User: The target is the PLAT domain of human polycystin-1.

Target sequence: FKYEILVKTGWGRGSGTTAHVGIMLYGVDSRSGHRHLDGDRAFHRNSLDIFRIATPHSLGSVWKIRVWHDNKGLSPAWFLQHVIVRDLQTARSAFFLVNDWLSVETEANGGLVEKE

Starting nanobody, numbered sequentially along the chain: EVQLVESGGGLVQPGGSLRLSCAASGFTLSKYSVSWVRQAPGKGLEWIGRIIKSGKKYYNPSLESLVTISRDNSKNTLYLQMNSLRAEDTATYYCARLVLGGGGGGGGYTYDVWGQGTTVTVSS

Structure prediction before any mutation:
């Protein structure tokens, strides 16, 4: 089963991240598990980054995402605007507005957000 | 006044080890995130690693097996241990303090304090 993940980084100065980004999709029937969103020069200021993942089983309707970064590189903080998940089998899309910073400045864990 | 001062650089043989120091003054080192960064001659900046307030450490994956960051709070000093040095590790090494929201309305990280650097030369 194929899913397309569209990730929009904020347009403000400093919104991009040098960190590596991960995602998990939560569907009514199944979860995607940990997935790394790798791409050349991905997640720069104002970028729209498009990824495809495959799952062994249909997720069903995707109702939640978990997004995080590993806080690596010179400039790890990231302003995430939104994520769109497209089910390429059904052509259905789910929209997840985040519109906030993923920043680890004071914590032991990496930046992480969950959205429904 | 806020300062970072690197020391411990010098000439070292390939395969050798070296420990660099980054002494902080005018602020408490453990209350900030601080990165080690290097610049080889004619090259851009390369991020080596960072220690955050909690003491958790993050490393450049390409260097992780060769370097270790540590902090001695009683001396207000950060260390970079480097092992198995190669000619390509020849560079000026800096420590730099991260703060959030220091630049032009963005709110991302910025490095507001840099040391002057310490030079490491790896030569046979």
């Amino acid at each position: 089963f194929k899913y397309e993940i569209l990730v929009k980084t904020g347009w403000g100065r400093g919104s991009g991240t040098t960190a590596h980004v991960g995602i998990m999709l939560y569907g009514v029937d199944s979860r995607s598990g940990h997935r790394h969103l790798d791409g050349d020069r991905a997640f720069h200021r104002n970028s729209l980054d498009i990824f495809r993942i495959a799952t062994p089983h249909s997720l069903g309707s995707v109702w939640k995402i978990r997004v995080w970064h590993d806080n690596k590189g010179l400039s790890p903080a990231w302003f995430l605007q939104h994520v769109i998940v497209r089910d390429l089998q059904t052509a259905r899309s789910a929209f997840f507005l985040v519109n906030d910073w993923l920043s680890v400045e004071t914590e032991a864990n990496g930046g992480l957000v969950e959205k429904e | 006044e806020v300062q970072l001062v690197e020391s411990g650089g010098g000439l070292v043989q390939p395969g050798g080890s070296l420990r660099l120091s980054c002494a902080a003054s005018g602020f408490t080192l453990s209350k900030y995130s601080v990165s080690w960064v290097r610049q080889a001659p004619g090259k851009g900046l390369e991020w080596i690693g960072r220690i955050i307030k909690s003491g958790k450490k993050y490393y450049n994956p390409s260097l992780e097996s060769l370097v270790t960051i540590s902090r001695d709070n009683s001396k207000n000093t950060l260390y970079l241990q480097m092992n198995s040095l190669r000619a390509e590790d020849t560079a000026t090494y800096y420590c730099a303090r991260l703060v959030l929201g220091g630049g032009g309305g963005g709110g991302g990280y910025t490095y507001d304090v840099w040391g002057q650097g310490t030079t490491v030369t790896v030569s046979s």

Reply: Every structure and outcome here is predicted, and none comes from measurement.

User: What does S33A+Y111L do to the nanobody?

Reply: Binder Ser33 hydrogen-bonds to target Glu105, while binder Tyr111 rests against target Leu74 and hydrogen-bonds to its backbone. The mutant is predicted to bind worse, so the starting sequence remains the working design. The leucine still touches Leu74, but neither new side chain can hydrogen-bond, which probably explains the loss.

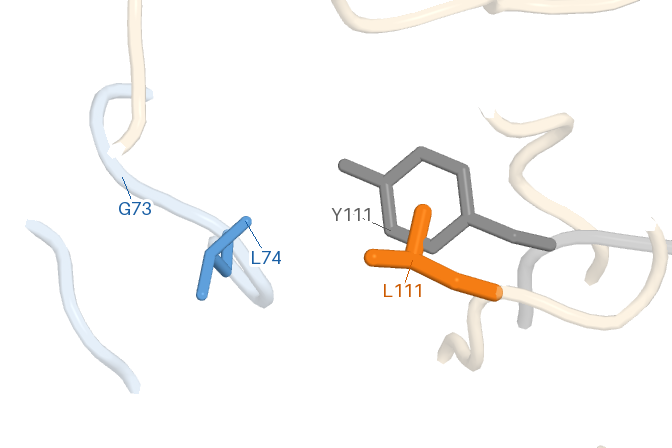
Y111L beside target Gly73 and Leu74, with the old side chain gray, the new one orange and target residues blue. These views use one predicted model apiece and draw its polar contacts as dashes; the text counts only contacts that most of the models share.

User: What about K53R+K56R?

Reply: Binder Lys53 grazes target Glu105, and binder Lys56 has no lasting contact. Predicted binding is about the same, and neither substitution is kept. Arg53 loses its touch and Arg56 only brushes target Val104, so these charge-preserving swaps seem too peripheral to matter.

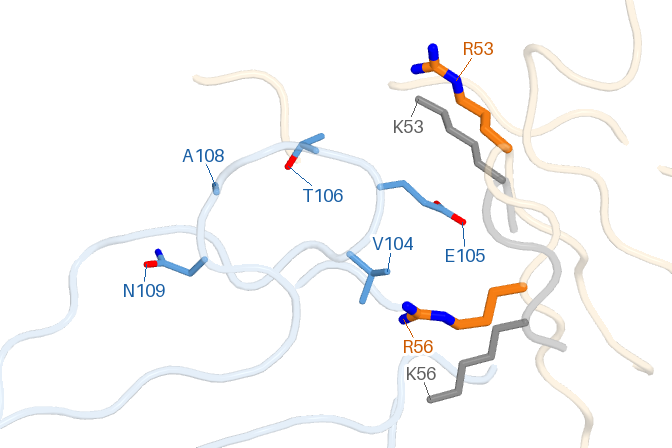
K53R+K56R with target Val104, Glu105 and Thr106.

User: How does L98R fare?

Reply: Leu98, in the binder's CDR3 loop, only just reaches target Glu105. This mutant is predicted to bind better and becomes the working design. Arg98 lies against target Ser75 and forms a salt bridge with Glu105, while binder Arg50 gains a hydrogen bond to the backbone of target Leu74. The benefit may come from the charge pairing, the adjustments around it, or both.

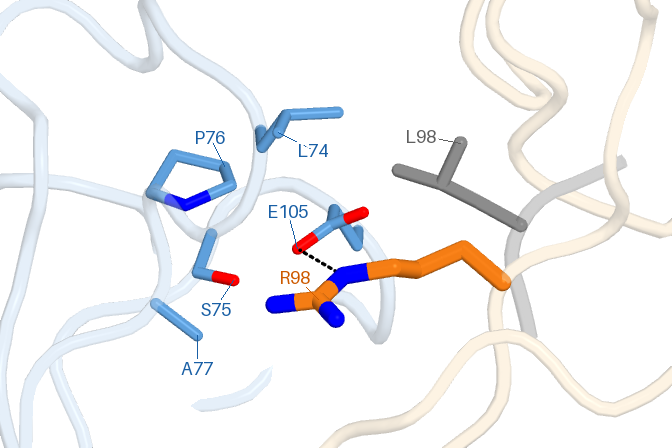
L98R with target Leu74, Ser75, Pro76 and Glu105.

User: And Y32S+L100P+G106S?

Reply: Binder Leu100 lightly touches target Trp101 and Thr106, while binder Tyr32 and Gly106 have no consistent partner. The combination is predicted to bind worse and is dropped. Pro100 settles against Thr106 and Ser106 skims it, but binder Arg50 loses its bond to target Leu74. That could contribute, though no single substitution can be blamed.

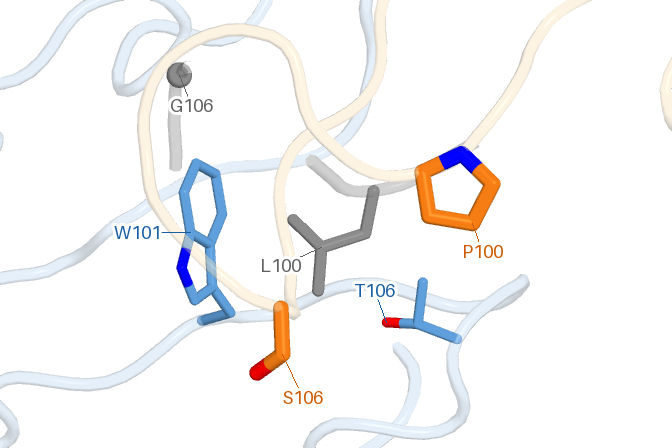
L100P+G106S with target Trp101 and Thr106.

User: What happens with S54G+T110K?

Reply: Neither Ser54 nor Thr110 of the binder holds on to the target. The mutant is predicted to bind slightly better, so both substitutions join the working design. The new residues make no stable contact either, although binder Tyr109 now leans on target Glu105. Any benefit is presumably indirect.

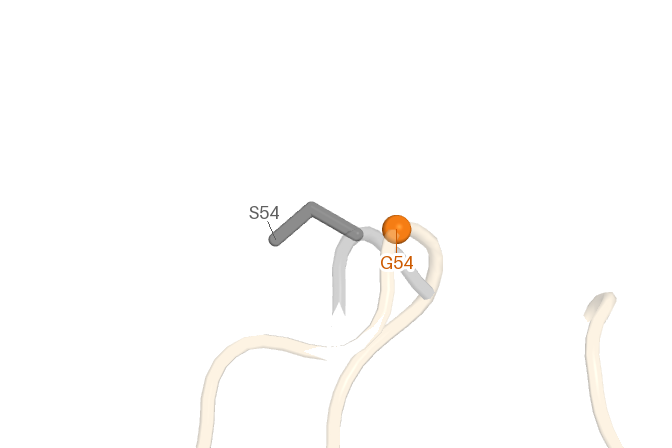
S54G, with no target residue near enough to draw.

User: What does R50M+Y58N+L100W do?

Reply: Binder Arg50 hydrogen-bonds to the backbone of target Asn71, Gly73 and Leu74, touches Pro76 and pairs with Glu105. Binder Tyr58 covers target Asn71 and Val104, and binder Leu100 grazes target Trp101. This mutant is predicted to bind far worse and is discarded, with no reliable model of the complex. Methionine cannot supply arginine's hydrogen bonds or charge, a plausible cause, but the other substitutions may also hurt.

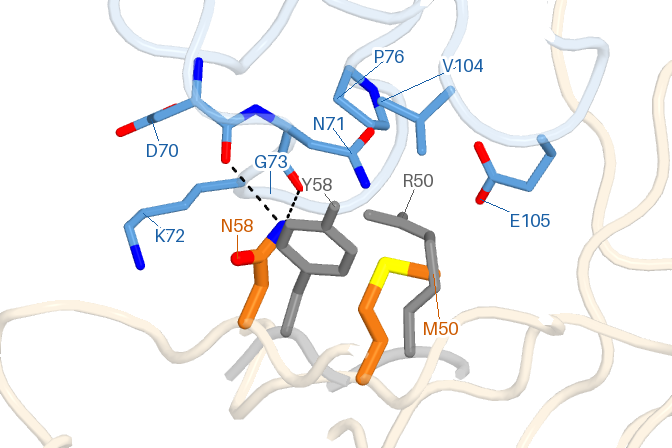
R50M+Y58N with target Asn71, Gly73, Pro76, Val104 and Glu105.

User: How about K56T+R98L+K110T?

Reply: Of these binder residues, only Arg98 engages the target, at Ser75 and Glu105. The mutant is predicted to bind worse, and the working design stands. Leu98 merely brushes target Leu74, the salt bridge is gone, and binder Ser33 loses its bond to Glu105. A looser hold on that glutamate may matter, but the substitutions' effects are entangled.

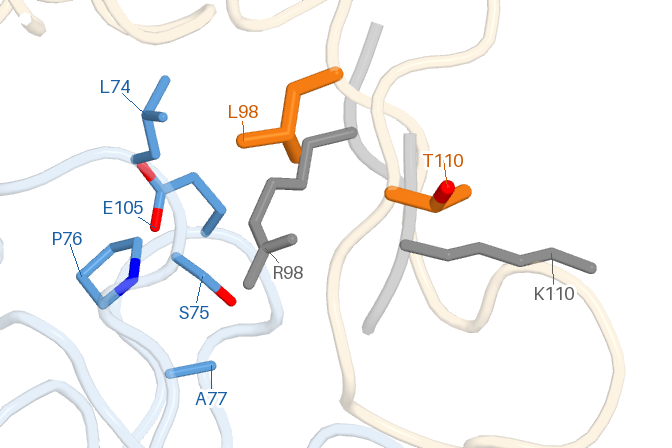
R98L+K110T with target Leu74, Ser75 and Glu105.

User: What if G54S restores the serine?

Reply: Binder Gly54 sits clear of the target. Predicted binding hardly changes, so glycine stays. Serine finds no partner either, and binder Tyr109 slips off target Glu105. Position 54 therefore seems to contribute little to the slight gain from S54G+T110K.

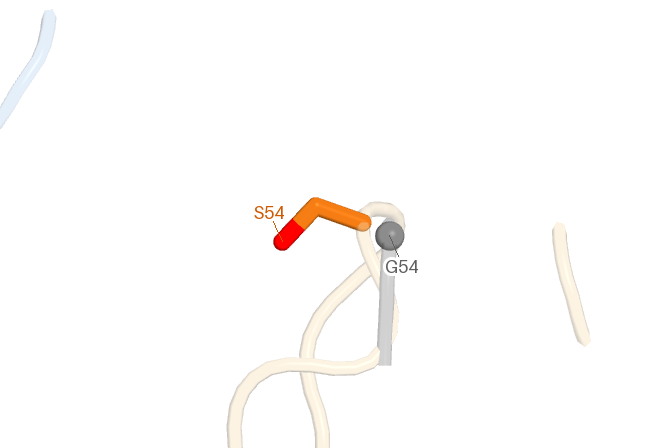
G54S, with no target residue within drawing range.

User: What comes of S33N+R98H?

Reply: Binder Ser33 and Arg98 both hold target Glu105, by a hydrogen bond and a salt bridge respectively. The mutant is predicted to bind about as well and is not adopted. Asn33 and His98 each hydrogen-bond to Glu105, and the CDR3 backbone gains bonds to target Trp101. These may offset the lost charge pairing.

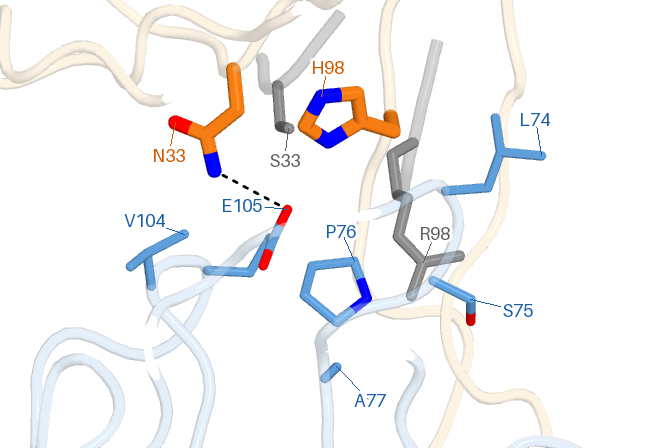
S33N+R98H with target Ser75, Val104 and Glu105.

User: And R98L alone?

Reply: This removes binder Arg98's contacts with target Ser75 and Glu105. Binding is predicted to be about the same, and arginine is retained. Leu98 makes only glancing contacts, but binder Leu100 moves against Glu105, and the backbone of binder Gly104 bonds to target Arg13 and Trp101. The flexible loop may compensate. Despite the earlier gain from L98R, the salt bridge appears dispensable here.

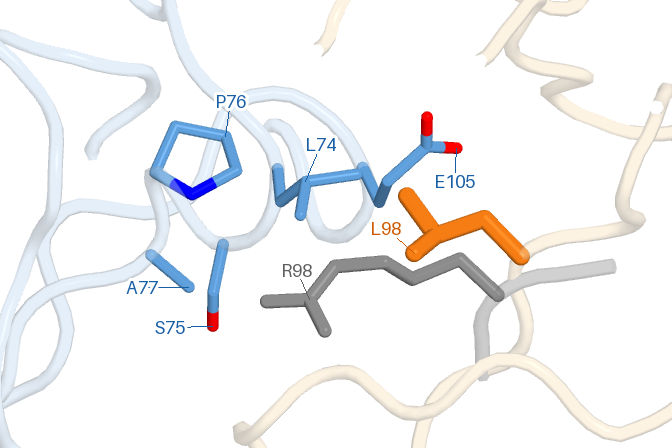
R98L with target Leu74, Ser75, Pro76 and Glu105.

User: What is the effect of S33Y+G106I?

Reply: Binder Ser33 hydrogen-bonds to target Glu105, and binder Gly106 skims target Arg13. The pair is predicted to bind far worse and is rejected. No dependable binding arrangement emerges, so new contacts are unknown. Tyrosine may be too bulky beside Glu105, or isoleucine may restrict a loop shape that glycine allows.

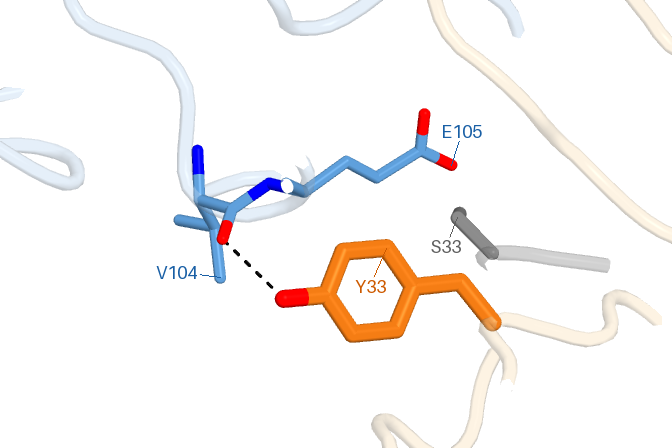
S33Y with target Val104 and Glu105.

User: How does V34M+K53R+R98I compare?

Reply: Binder Val34 has no regular target contact, binder Lys53 lies against target Glu107, and binder Arg98 pairs with target Glu105. Predicted binding is similar, and nothing is carried forward. The nanobody shifts, with Met34 and Ile98 unengaged and Arg53 bonding to the Glu105 backbone. Binder Tyr109 picks up target Ser75 and Pro76, so gains apparently balance losses.

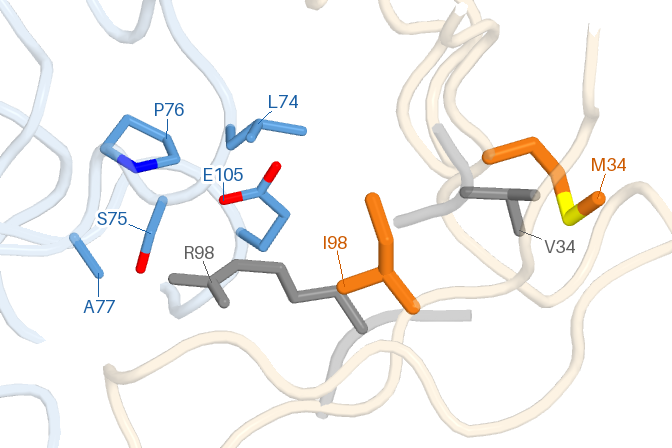
V34M+R98I with target Ser75, Pro76 and Glu105.

User: What about Y109R?

Reply: Binder Tyr109 spreads across target Ala77, Trp101, Ser103, Glu105 and Thr106, hydrogen-bonding to Ser103. With arginine, the nanobody is predicted to bind worse, so tyrosine stays. Arg109 touches Trp101 and bonds to Thr106 but gives up the rest. A flat ring probably fits this patch better than a flexible, charged chain.

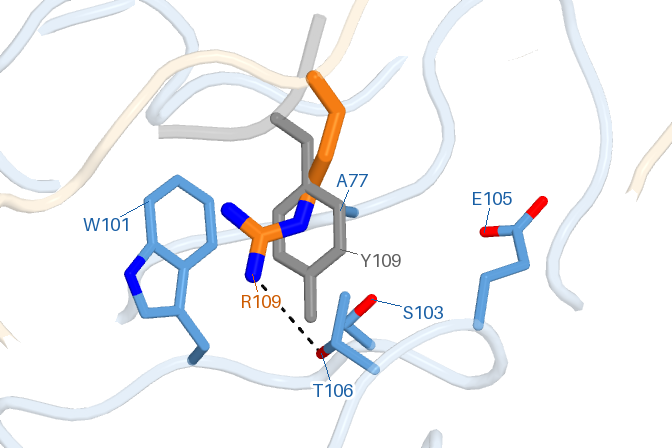
Y109R with target Ala77, Trp101, Ser103 and Thr106.

User: And R98L+G101R+Y109H?

Reply: Binder Arg98 pairs with target Glu105, binder Tyr109 covers the patch just described, and binder Gly101 is unengaged. The prediction shows little change in binding, leaving the working design as it is. Leu98 touches Glu105, while His109 lies along target Ser75, Pro76 and Ala77 and bonds to the Leu74 backbone. That may compensate for the missing salt bridge and for placing binder Arg101 near the similarly charged target Arg13.

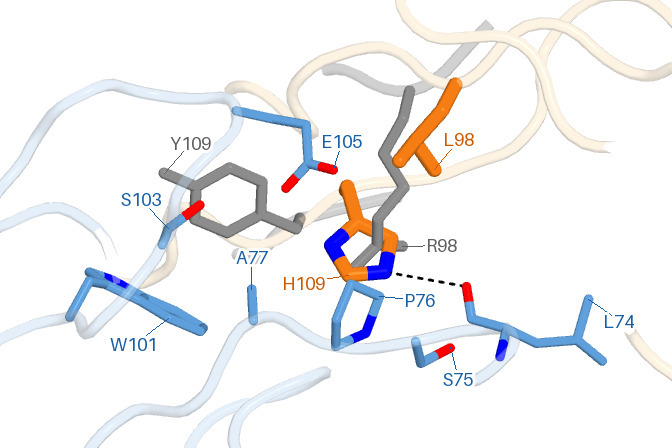
R98L+Y109H with target Leu74, Ser75, Pro76, Ala77 and Glu105.

User: What does Y109H do by itself?

Reply: It replaces the binder tyrosine that spans the target from Ala77 to the Ser103 loop. The mutant is predicted to bind about equally well and is not taken up. His109 keeps the contacts with target Ala77 and Trp101 and the hydrogen bond to Ser103. Set against Y109R, this suggests that a polar aromatic ring suits the position.

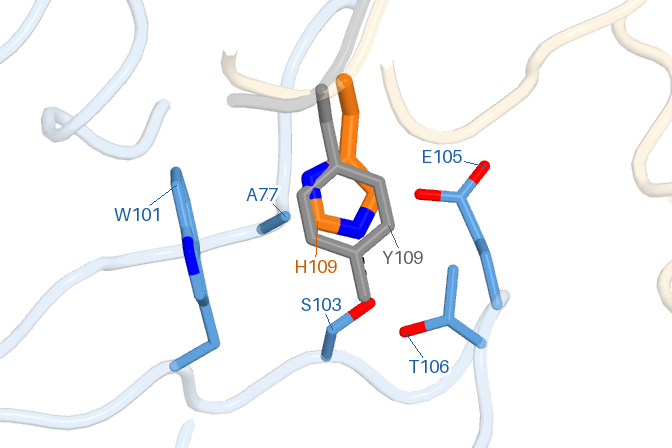
Y109H with target Ala77, Trp101 and Ser103.

User: How does R98L+V99T turn out?

Reply: Binder Arg98 contacts target Ser75 and Glu105, whereas its neighbor Val99 has no firm target contact. This mutant is predicted to bind worse and is set aside. Neither new residue engages the target, and binder Ser33 loses its bond to Glu105. Since R98L alone is roughly neutral, V99T is implicated, at least in this pairing, perhaps through a change in loop shape.

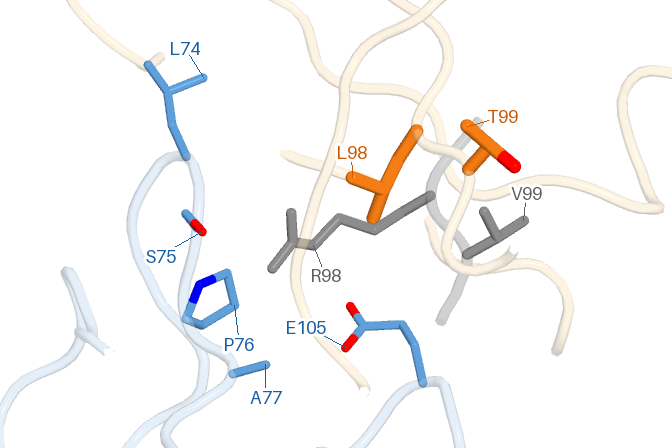
R98L+V99T with target Leu74, Ser75 and Glu105.

User: What happens with Y59N?

Reply: Binder Tyr59 makes only faint contact with target Lys72. Predicted binding is essentially unchanged, and tyrosine remains. Asn59 touches Lys72 just as faintly, which may explain the tolerance. Binder Ser33 and Arg50 lose their polar links to target Glu105, and the contacts do not show why that costs so little.

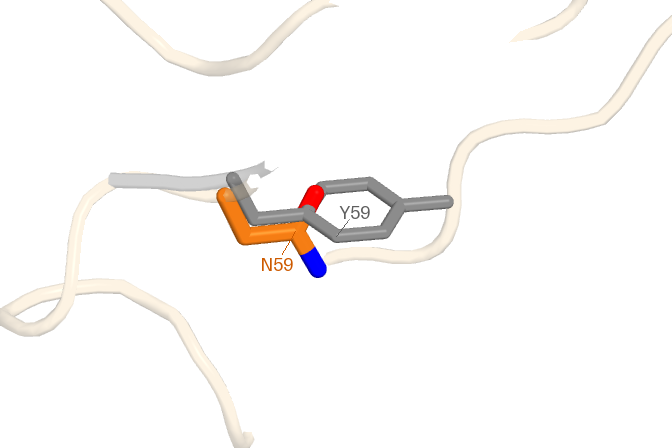
Y59N, with no target residue close enough to show.

User: What about I52V+Y58H?

Reply: Binder Ile52 sits against target Val104 and Glu105, and binder Tyr58 against target Asn71 and Val104. The mutant is predicted to bind far worse and is not kept. It cannot be placed on the target with confidence. Both side chains shrink, plausibly removing the nonpolar cover over Val104, though neither substitution is tested alone.

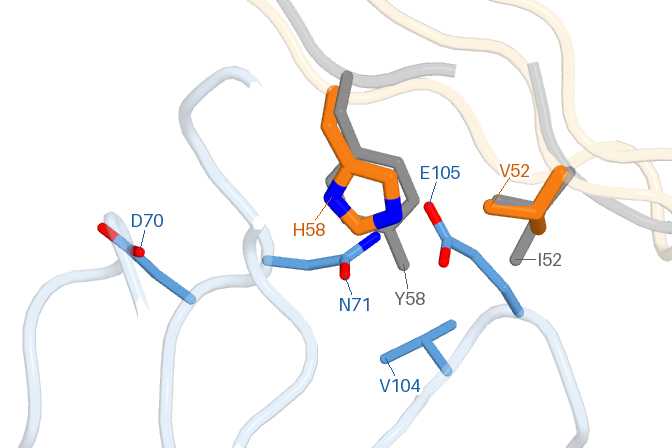
I52V+Y58H with target Asp70, Asn71, Val104 and Glu105.

User: What does L100P+G101P+G106S do?

Reply: Binder Leu100 grazes target Trp101, binder Gly101 has no settled contact, and binder Gly106 brushes target Arg13. The mutant is predicted to bind better and becomes the working design. Binder Pro100 rests on target Thr106 and binder Pro101 on target Trp101, while Ser106 stays unengaged. The prolines may stiffen the glycine-rich loop while adding nonpolar contact. L100P+G106S also appears in the unfavorable mutant with Y32S, which hints that G101P matters, but the backgrounds differ too.

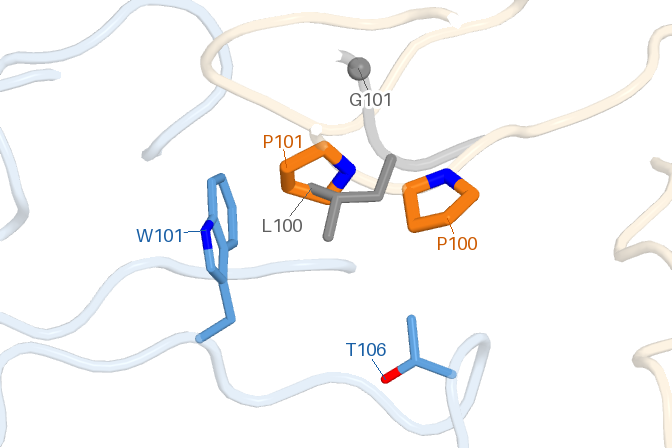
L100P+G101P with target Trp101 and Thr106.

User: Which design comes out best overall?

Reply: The one carrying S54G+L98R+L100P+G101P+G106S+T110K. It is predicted to bind far better than the starting nanobody, with moderate confidence in the modelled interface.

Final sequence: EVQLVESGGGLVQPGGSLRLSCAASGFTLSKYSVSWVRQAPGKGLEWIGRIIKGGKKYYNPSLESLVTISRDNSKNTLYLQMNSLRAEDTATYYCARRVPPGGGGSGGYKYDVWGQGTTVTVSS

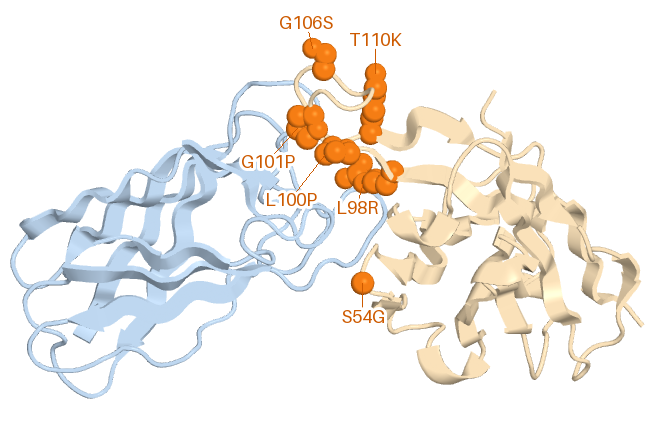
The final complex, with the target pale blue, the binder pale orange and the substituted side chains as orange spheres.

User: What does this target want from a binder?

Reply: The predictions favor a binder that grips the target's loops around Leu74 and Glu105. The first offers exposed backbone, which suits the hydrogen-bond donors of binder Arg50 and Tyr111. Binder Val37 and Trp47, never varied here, give Leu74 a nonpolar seat.

At the second loop, the models favor bulky binder residues, Ile52 and Tyr58, over target Val104, and polar partners for target Glu105. A small donor at binder position 33 and arginine at 98 fill that role, although 98 tolerates other residues in several backgrounds. Binder position 109 does best with a polar ring, tyrosine or histidine, against target Ala77, Trp101 and Ser103. Prolines at binder positions 100 and 101, introduced together with Ser106, extend the contact over target Thr106 and Trp101.

The predictions argue against arginine at binder position 109, and against combinations that strip hydrogen bonds from 33, 50 or 111, put a large ring at 33, shrink 52 and 58, or pair the loss of Arg98 with V99T or K56T+K110T.